# Mutating a nanobody against YurZ

The target was YurZ, an alkylhydroperoxidase/carboxymuconolactone decarboxylase family protein from Pseudomonadota.

Target sequence: MKVHCKDAIWNRPGLDRRTRSFLNLAMISALNRPHELKLHIRGAINNGLSKKEIQEVFLQVCIYCGVPAAIESFRIAREVFEEIAQNG

Starting nanobody, numbered sequentially: EVQLVESGGGLVQPGGSLRLSCAASGRTFSLAQMAWFRQAPGQEREFVAGIHLLIEVTLYADSVRGRFTNSRDNSKNTLYLQMNSLRAEDTAVYYCAAGTSRGVRKIRKGGGYDYWGQGTLVTVSS

Predicted starting complex, target first:
């Protein structure tokens, strides 16, 4: 069986794609995975999350996972927003 | 459904200014992007300026950067394009377009937009 974990999970009922994006942003931020976080911030925007909603996730990370993880996550989000503004 | 109505086109001399408006109505809560495109006779439609509504950034084609300003009013249902220092090559039919989050990866491409206005003609001529 060749099941790609991302495809199998993202298509499951139970949680919509928007909710799964919130969860992924929080987990990847807390795990301090900057390359993965960039990809998932773009994916979250594609799933309809706003800048304000993404920032709220990182504020939640700040409270429960520490200020340094949150600061890094805000910096990475700013980079993504700037890249979108420059190139689309 | 979303309906888009452009206004503000007209005849203007080179160096002049015009302000285009795009009124959006209907189920606008799902919109993630809005943009202006233009099409001159015999040319392909091209991106002019856009707003990524989810992350609140404004994008411009290189040909209009510094001369055109894209903005929205407080209601967030009307998109404006302030066009200054107009040139003959700006002559075109200008279209307002809007799309959902499914199209945000194509914000500079017409395929990223589900809703289109009828267009408003801008002519820059002596």

Nothing was measured in a lab: the structures are predictions, and every effect was judged from the computed interface.

## CDR3 position 102

The first variant changed R to K at binder position 102, which had no consistent contact with the target. The predicted result was neutral, so the starting design remained the parent. Lysine found no regular partner either, and probably just replaced one exposed positive charge with another.

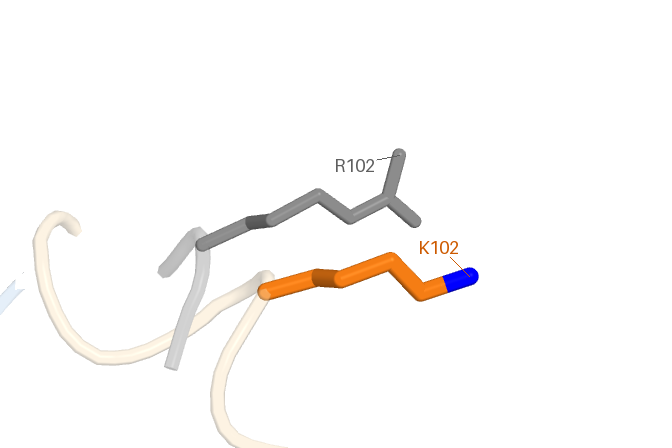
R to K at position 102, with no target residue near enough to draw; close-ups show the old side chain in gray, the new one in orange and target residues in blue. These views use one predicted model apiece and draw its polar contacts as dashes; the description keeps to bonds found in a majority of the models.

## CDR2 and the target surface around K51

Next came L to Y at position 54. The leucine lay against target G48 and S50, and its backbone hydrogen-bonded to that of target K51. Carrying tyrosine, the binder was predicted to bind like the parent, which stayed in place. Y54 kept the S50 contact and the backbone bond but left G48, while binder V104 gained a backbone hydrogen bond to target N46. There seemed to be room for a ring, but no reward for it.

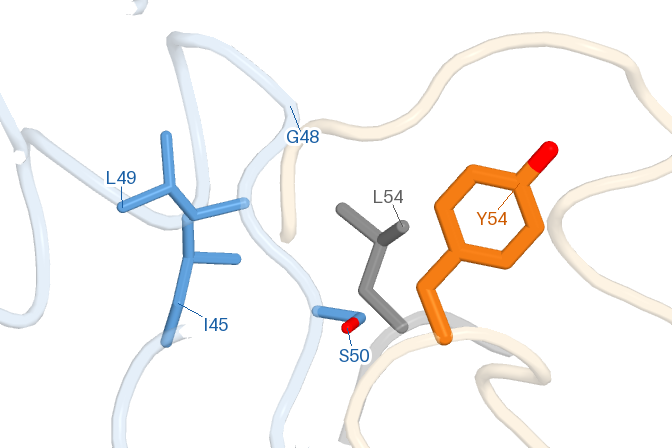
L to Y at position 54, beside target I45, G48, L49 and S50.

Its neighbor was changed from I to L at position 55. The isoleucine nestled among target I45, K51, F81 and I84, a largely hydrophobic patch. Predicted affinity fell sharply, and the model could no longer place the binder reliably. Leucine is just as large and greasy but branches one carbon farther out, so shape probably mattered here.

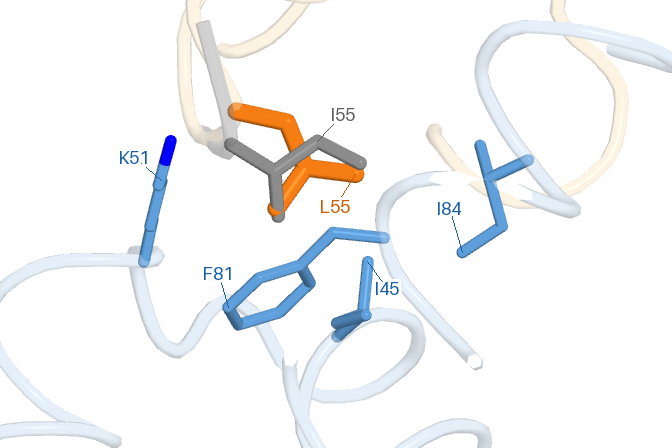
I to L at position 55, with target I45, K51, F81 and I84.

L to V at position 54 shortened the side chain facing target G48 and S50. The predicted consequence was weaker binding, with no dependable docking arrangement. Unlike leucine and tyrosine, valine branches at the beta carbon, right beside the backbone, which may have hindered the hydrogen bond to target K51.

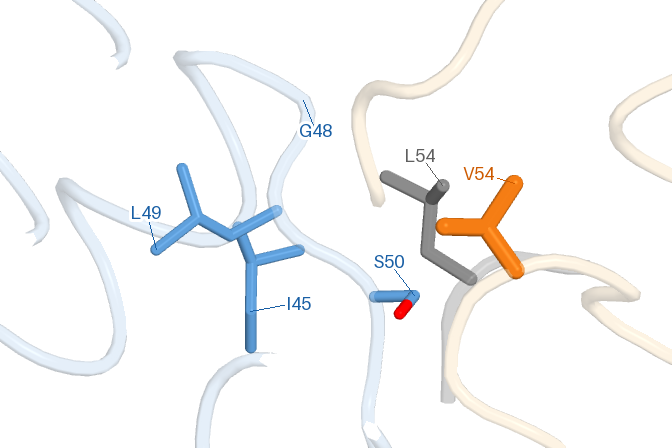
L to V at position 54, near target I45, G48, L49 and S50.

## CDR3 beside target Q86 and N46

R to I at position 108 replaced an arginine that hydrogen-bonded to the backbone of target Q86. This variant's modelled grip was looser than the parent's, and its placement was uncertain. Isoleucine has no side-chain donor to offer a backbone carbonyl, a plausible reason for the loss.

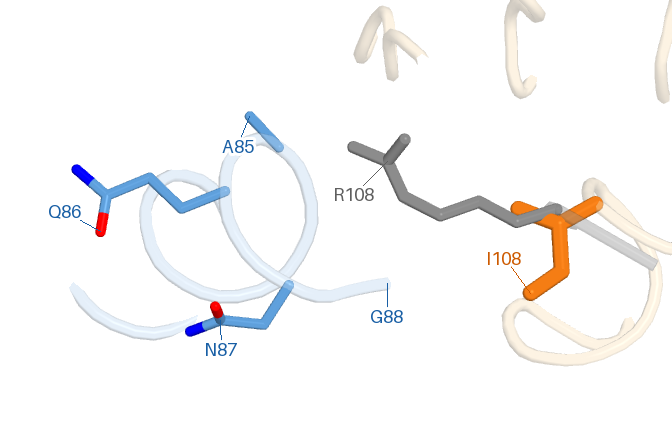
R to I at position 108, alongside target A85, Q86, N87 and G88.

S to Y at position 101 enlarged a residue that only grazed target N46 and G48. The prediction was a setback, and no trustworthy complex emerged. A bulky ring may have been hard to fit where the small serine had sat.

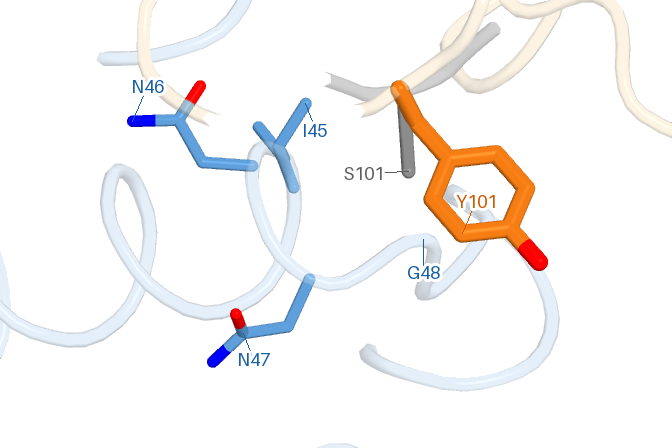
S to Y at position 101, next to target I45, N46, N47 and G48.

## CDR2 at the target's F81 patch

I to P at position 55 changed the residue seated against target I45, K51, F81 and I84. With proline, the binder was predicted to bind far worse than the parent, and its position was unresolved. Proline has less reach and restricts the backbone, and either could have spoiled the fit.

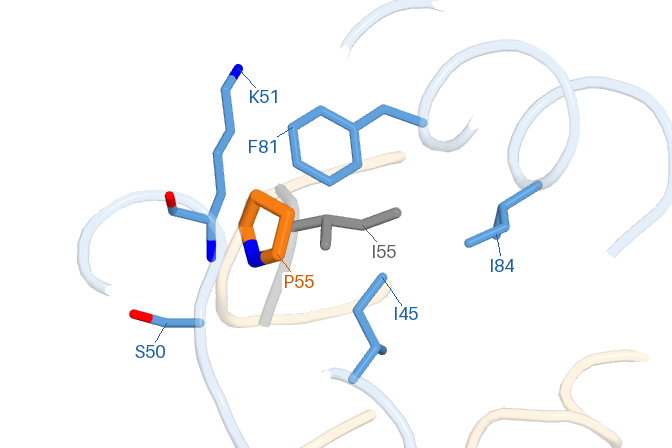
I to P at position 55, with the variant overlaid on the parent's pose near target I45, K51, F81 and I84.

I to T at position 55 put a small polar residue against the same patch. Expected affinity dropped steeply, again without a reliable docking. Threonine keeps isoleucine's beta branch, but it is shorter and brings a hydroxyl to a greasy surface. Branching alone was apparently not enough.

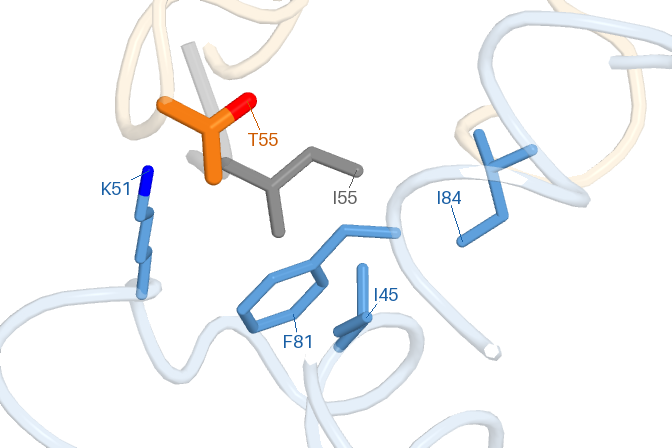
I to T at position 55, with the variant superimposed on the parent's pose beside target I45, K51, F81 and I84.

## Both loops, from target N46 to G88

R to T at position 108 again replaced the arginine bonded to the backbone of target Q86. Computed binding weakened greatly, and the model settled on no convincing arrangement. Threonine can donate a hydrogen bond but, like isoleucine, is much shorter than arginine. The site probably needed reach as well as polarity.

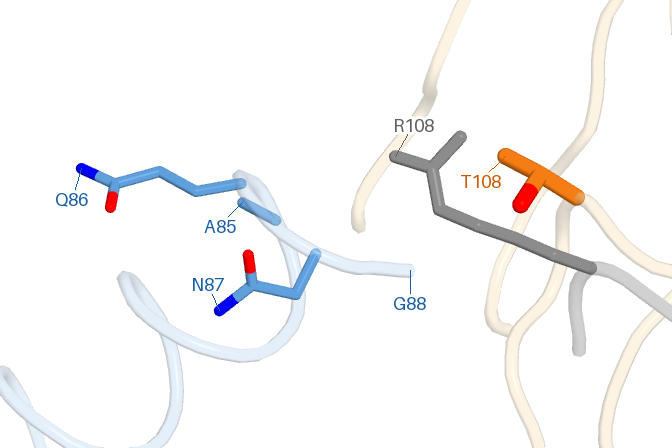
R to T at position 108, with target A85, Q86, N87 and G88.

L to I at position 54 moved the branch point of the side chain lying on target G48 and S50. The predicted grip was much looser, and the binding mode was left in doubt. Since valine also suffered while tyrosine was tolerated, beta branching looked a likelier culprit than size.

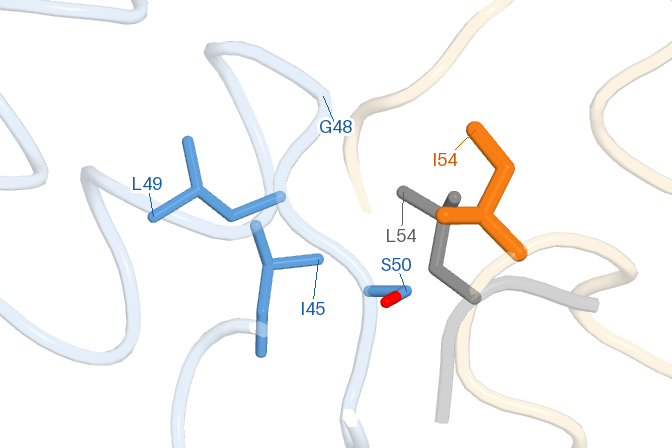
L to I at position 54, facing target I45, G48, L49 and S50.

R to N at position 105 replaced a long, charged side chain resting on target N46. The prediction was a large improvement, and this variant became the parent. N105 itself only brushed target G88. Elsewhere, binder L59 came against G88, binder R102 reached target N46, and binder R108 formed a backbone-to-backbone hydrogen bond with G88. The benefit was probably indirect, with the smaller, neutral residue letting CDR3 settle differently.

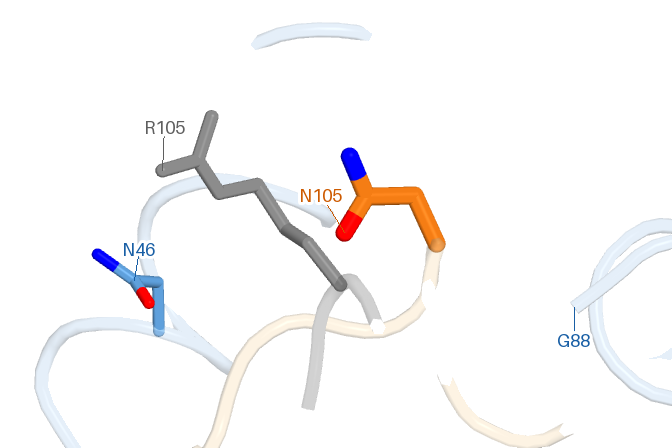
R to N at position 105, with target N46 and G88.

On this new parent, I to V at position 107 trimmed a side chain touching target G88. The binder was predicted to bind less well. V107 kept that contact and added a backbone hydrogen bond to G88, while binder H52 met target I84 and binder L54 met target I45 and L49. However, binder V57 and V104 both left I84, and binder R102 left target N46. The small deletion seemed to shift the interface, costing more than it gained.

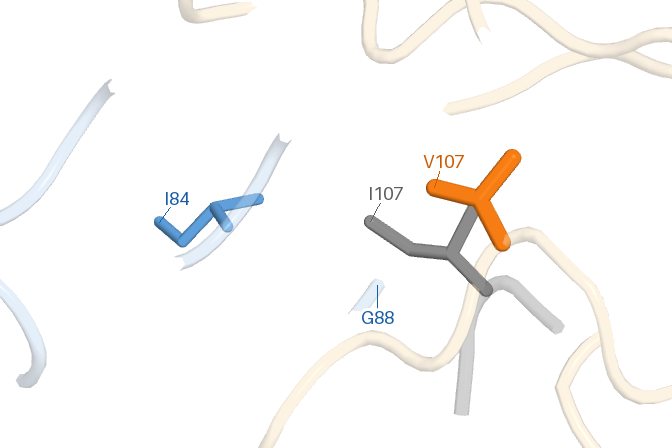
I to V at position 107, near target I84 and G88.

S to P at position 101 altered a serine that had no regular target contact in this parent. Modelled affinity fell a long way. Proline pressed against target N46 and G48, and binder L54 gained target I45 and S50, but binder V57 and V104 lost target I84 and binder R102 lost N46. As with tyrosine, serine's small size and flexibility may have been missed.

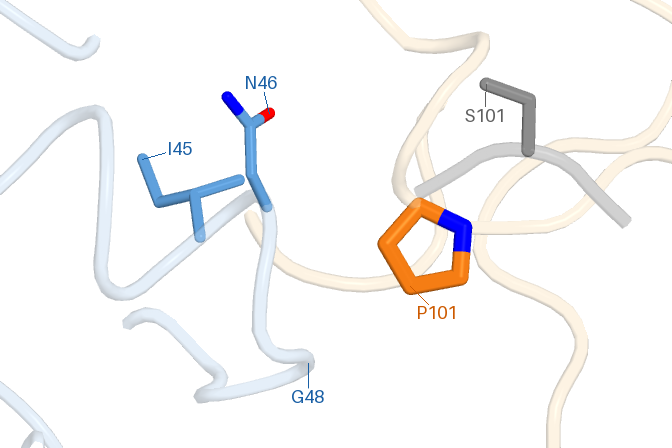
S to P at position 101, beside target I45, N46 and G48.

L to I at position 54 was then tried with N105 present. Here the leucine touched target G48 and kept its backbone bond to target K51. The computed effect was weakened binding. Isoleucine contacted target G48 and S50, but the backbone bond disappeared and binder I55 also lost K51. This supported the idea that a beta branch disturbed how CDR2 met the target.

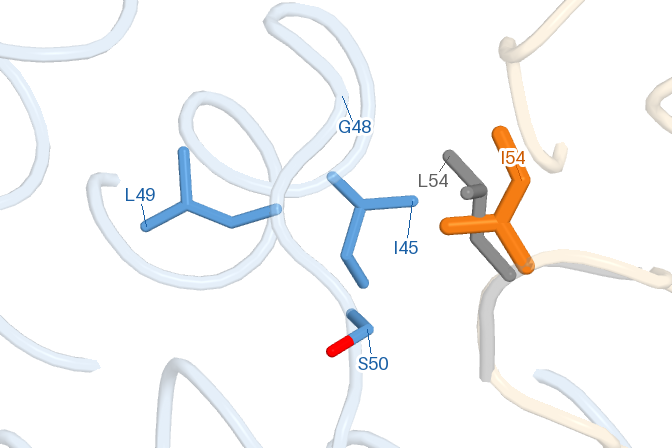
L to I at position 54 in the N105 parent, with target I45, G48, L49 and S50.

## The target surface around I45 and I84

V to G at position 104 removed a side chain that lay against target I45 and I84. The expected grip was looser than before. Glycine made only glancing contact with target R42. Binder N105 picked up target R42, I84 and a hydrogen bond to N46, but binder L59 left target A85, binder I107 left target G88, and binder R108 lost its hydrogen bond to the A85 backbone. Having no side chain may have left the loop too mobile.

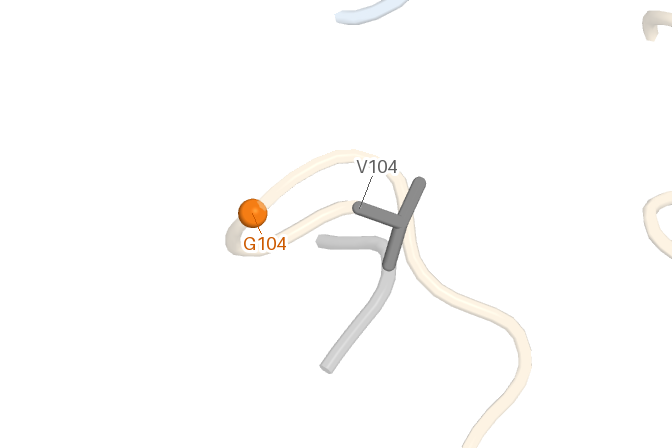
V to G at position 104, with the parent overlaid on the variant's pose and no target residue close enough to show.

V to E at position 104 put a charge where valine had met target I45 and I84. This was a predicted setback. Glutamate formed a salt bridge with target R42 and still touched I84, but lost I45. Binder R108 traded its hydrogen bond to the target A85 backbone for one to the G88 backbone. The salt bridge probably did not repay the cost of placing a carboxylate beside hydrophobic residues.

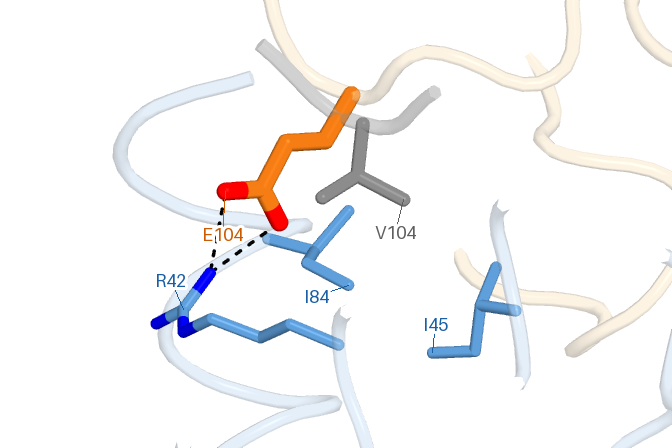
V to E at position 104, with target R42, I45 and I84.

I to W at position 55 brought the largest side chain to the patch of target I45, K51, F81 and I84. The binder was predicted to bind far worse, and could not be docked with confidence. Tryptophan was probably too bulky for a site that seemed to demand isoleucine's shape.

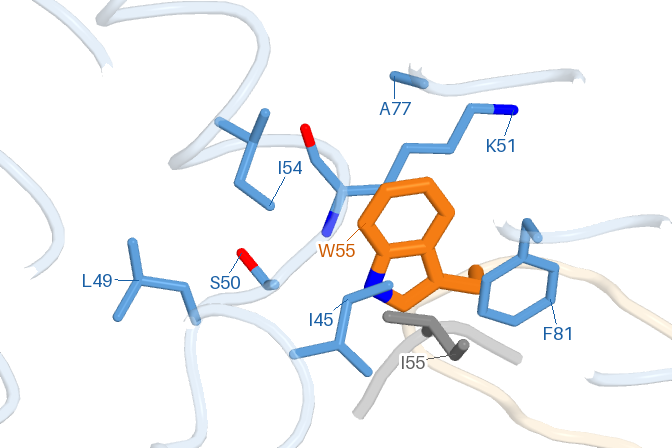
I to W at position 55, among target I45, L49, S50, K51, I54, A77 and F81.

I to F at position 107 introduced a ring where isoleucine touched target G88. Computed affinity fell sharply. Phenylalanine still touched G88, but binder R108 lost its backbone-to-backbone bond with that residue and its bond to the target A85 backbone, gaining only a different hydrogen bond to the G88 backbone. The ring may have displaced its neighbor; with valine also unfavorable, isoleucine seemed the best fit.

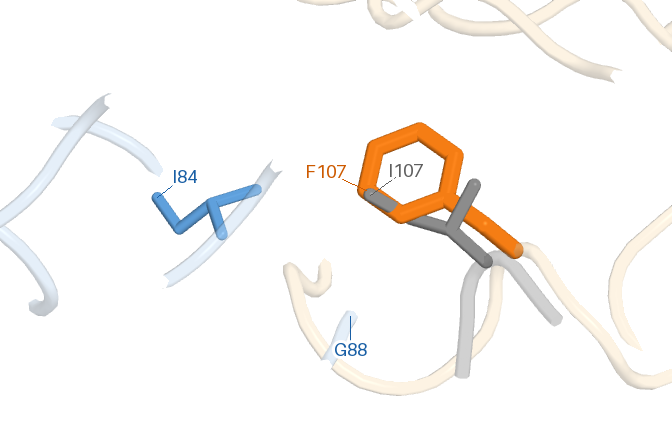
I to F at position 107, next to target I84 and G88.

V to A at position 104 reduced the side chain on target I45 and I84 to a methyl group. Predicted binding strengthened, and this variant became the parent. Alanine touched both residues only lightly. Binder L54 gained target I45 and S50, and binder S101 hydrogen-bonded to the target N46 backbone, although binder I55 lost target K51 and binder V57 lost target I84 and A85. Alanine may have let the loops reseat without glycine's floppiness or glutamate's charge.

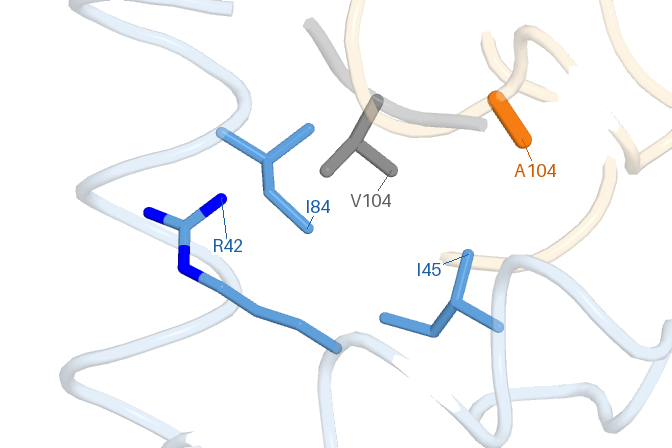
V to A at position 104, with target R42, I45 and I84.

## The whole interface

The best design carried R to N at position 105 and V to A at position 104. It was predicted to bind far better than the start, with a confidently modelled interface.

Final sequence: EVQLVESGGGLVQPGGSLRLSCAASGRTFSLAQMAWFRQAPGQEREFVAGIHLLIEVTLYADSVRGRFTNSRDNSKNTLYLQMNSLRAEDTAVYYCAAGTSRGANKIRKGGGYDYWGQGTLVTVSS

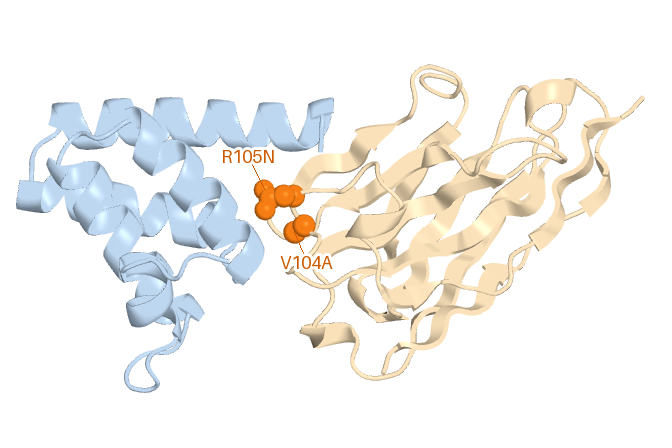
The final complex, with the target in pale blue, the binder in pale orange and the side chains that differ from the start as orange spheres.

In CDR2, the predictions favored isoleucine at binder position 55, against target F81 and I84; smaller, larger and differently branched replacements all fared badly. Position 54 suited leucine, covering target I45, G48 and S50 while its backbone bonded to K51. Tyrosine was tolerated in the starting design, but beta-branched residues were disfavored. Binder E56 formed a salt bridge with target K52 and binder L59 rested on target A85, though neither was tested by mutation.

In CDR3, the predictions favored a long hydrogen-bond donor at position 108, where arginine engaged the backbone of target A85, Q86 and G88, with isoleucine kept beside it at 107. Elsewhere they favored modest side chains: serine at 101 bonding to the target N46 backbone, alanine at 104, and asparagine at 105, which ended up hydrogen-bonded to both the side chain and backbone of target R42. They argued against tyrosine or proline at 101, glycine or glutamate at 104, valine or phenylalanine at 107, and short side chains at 108.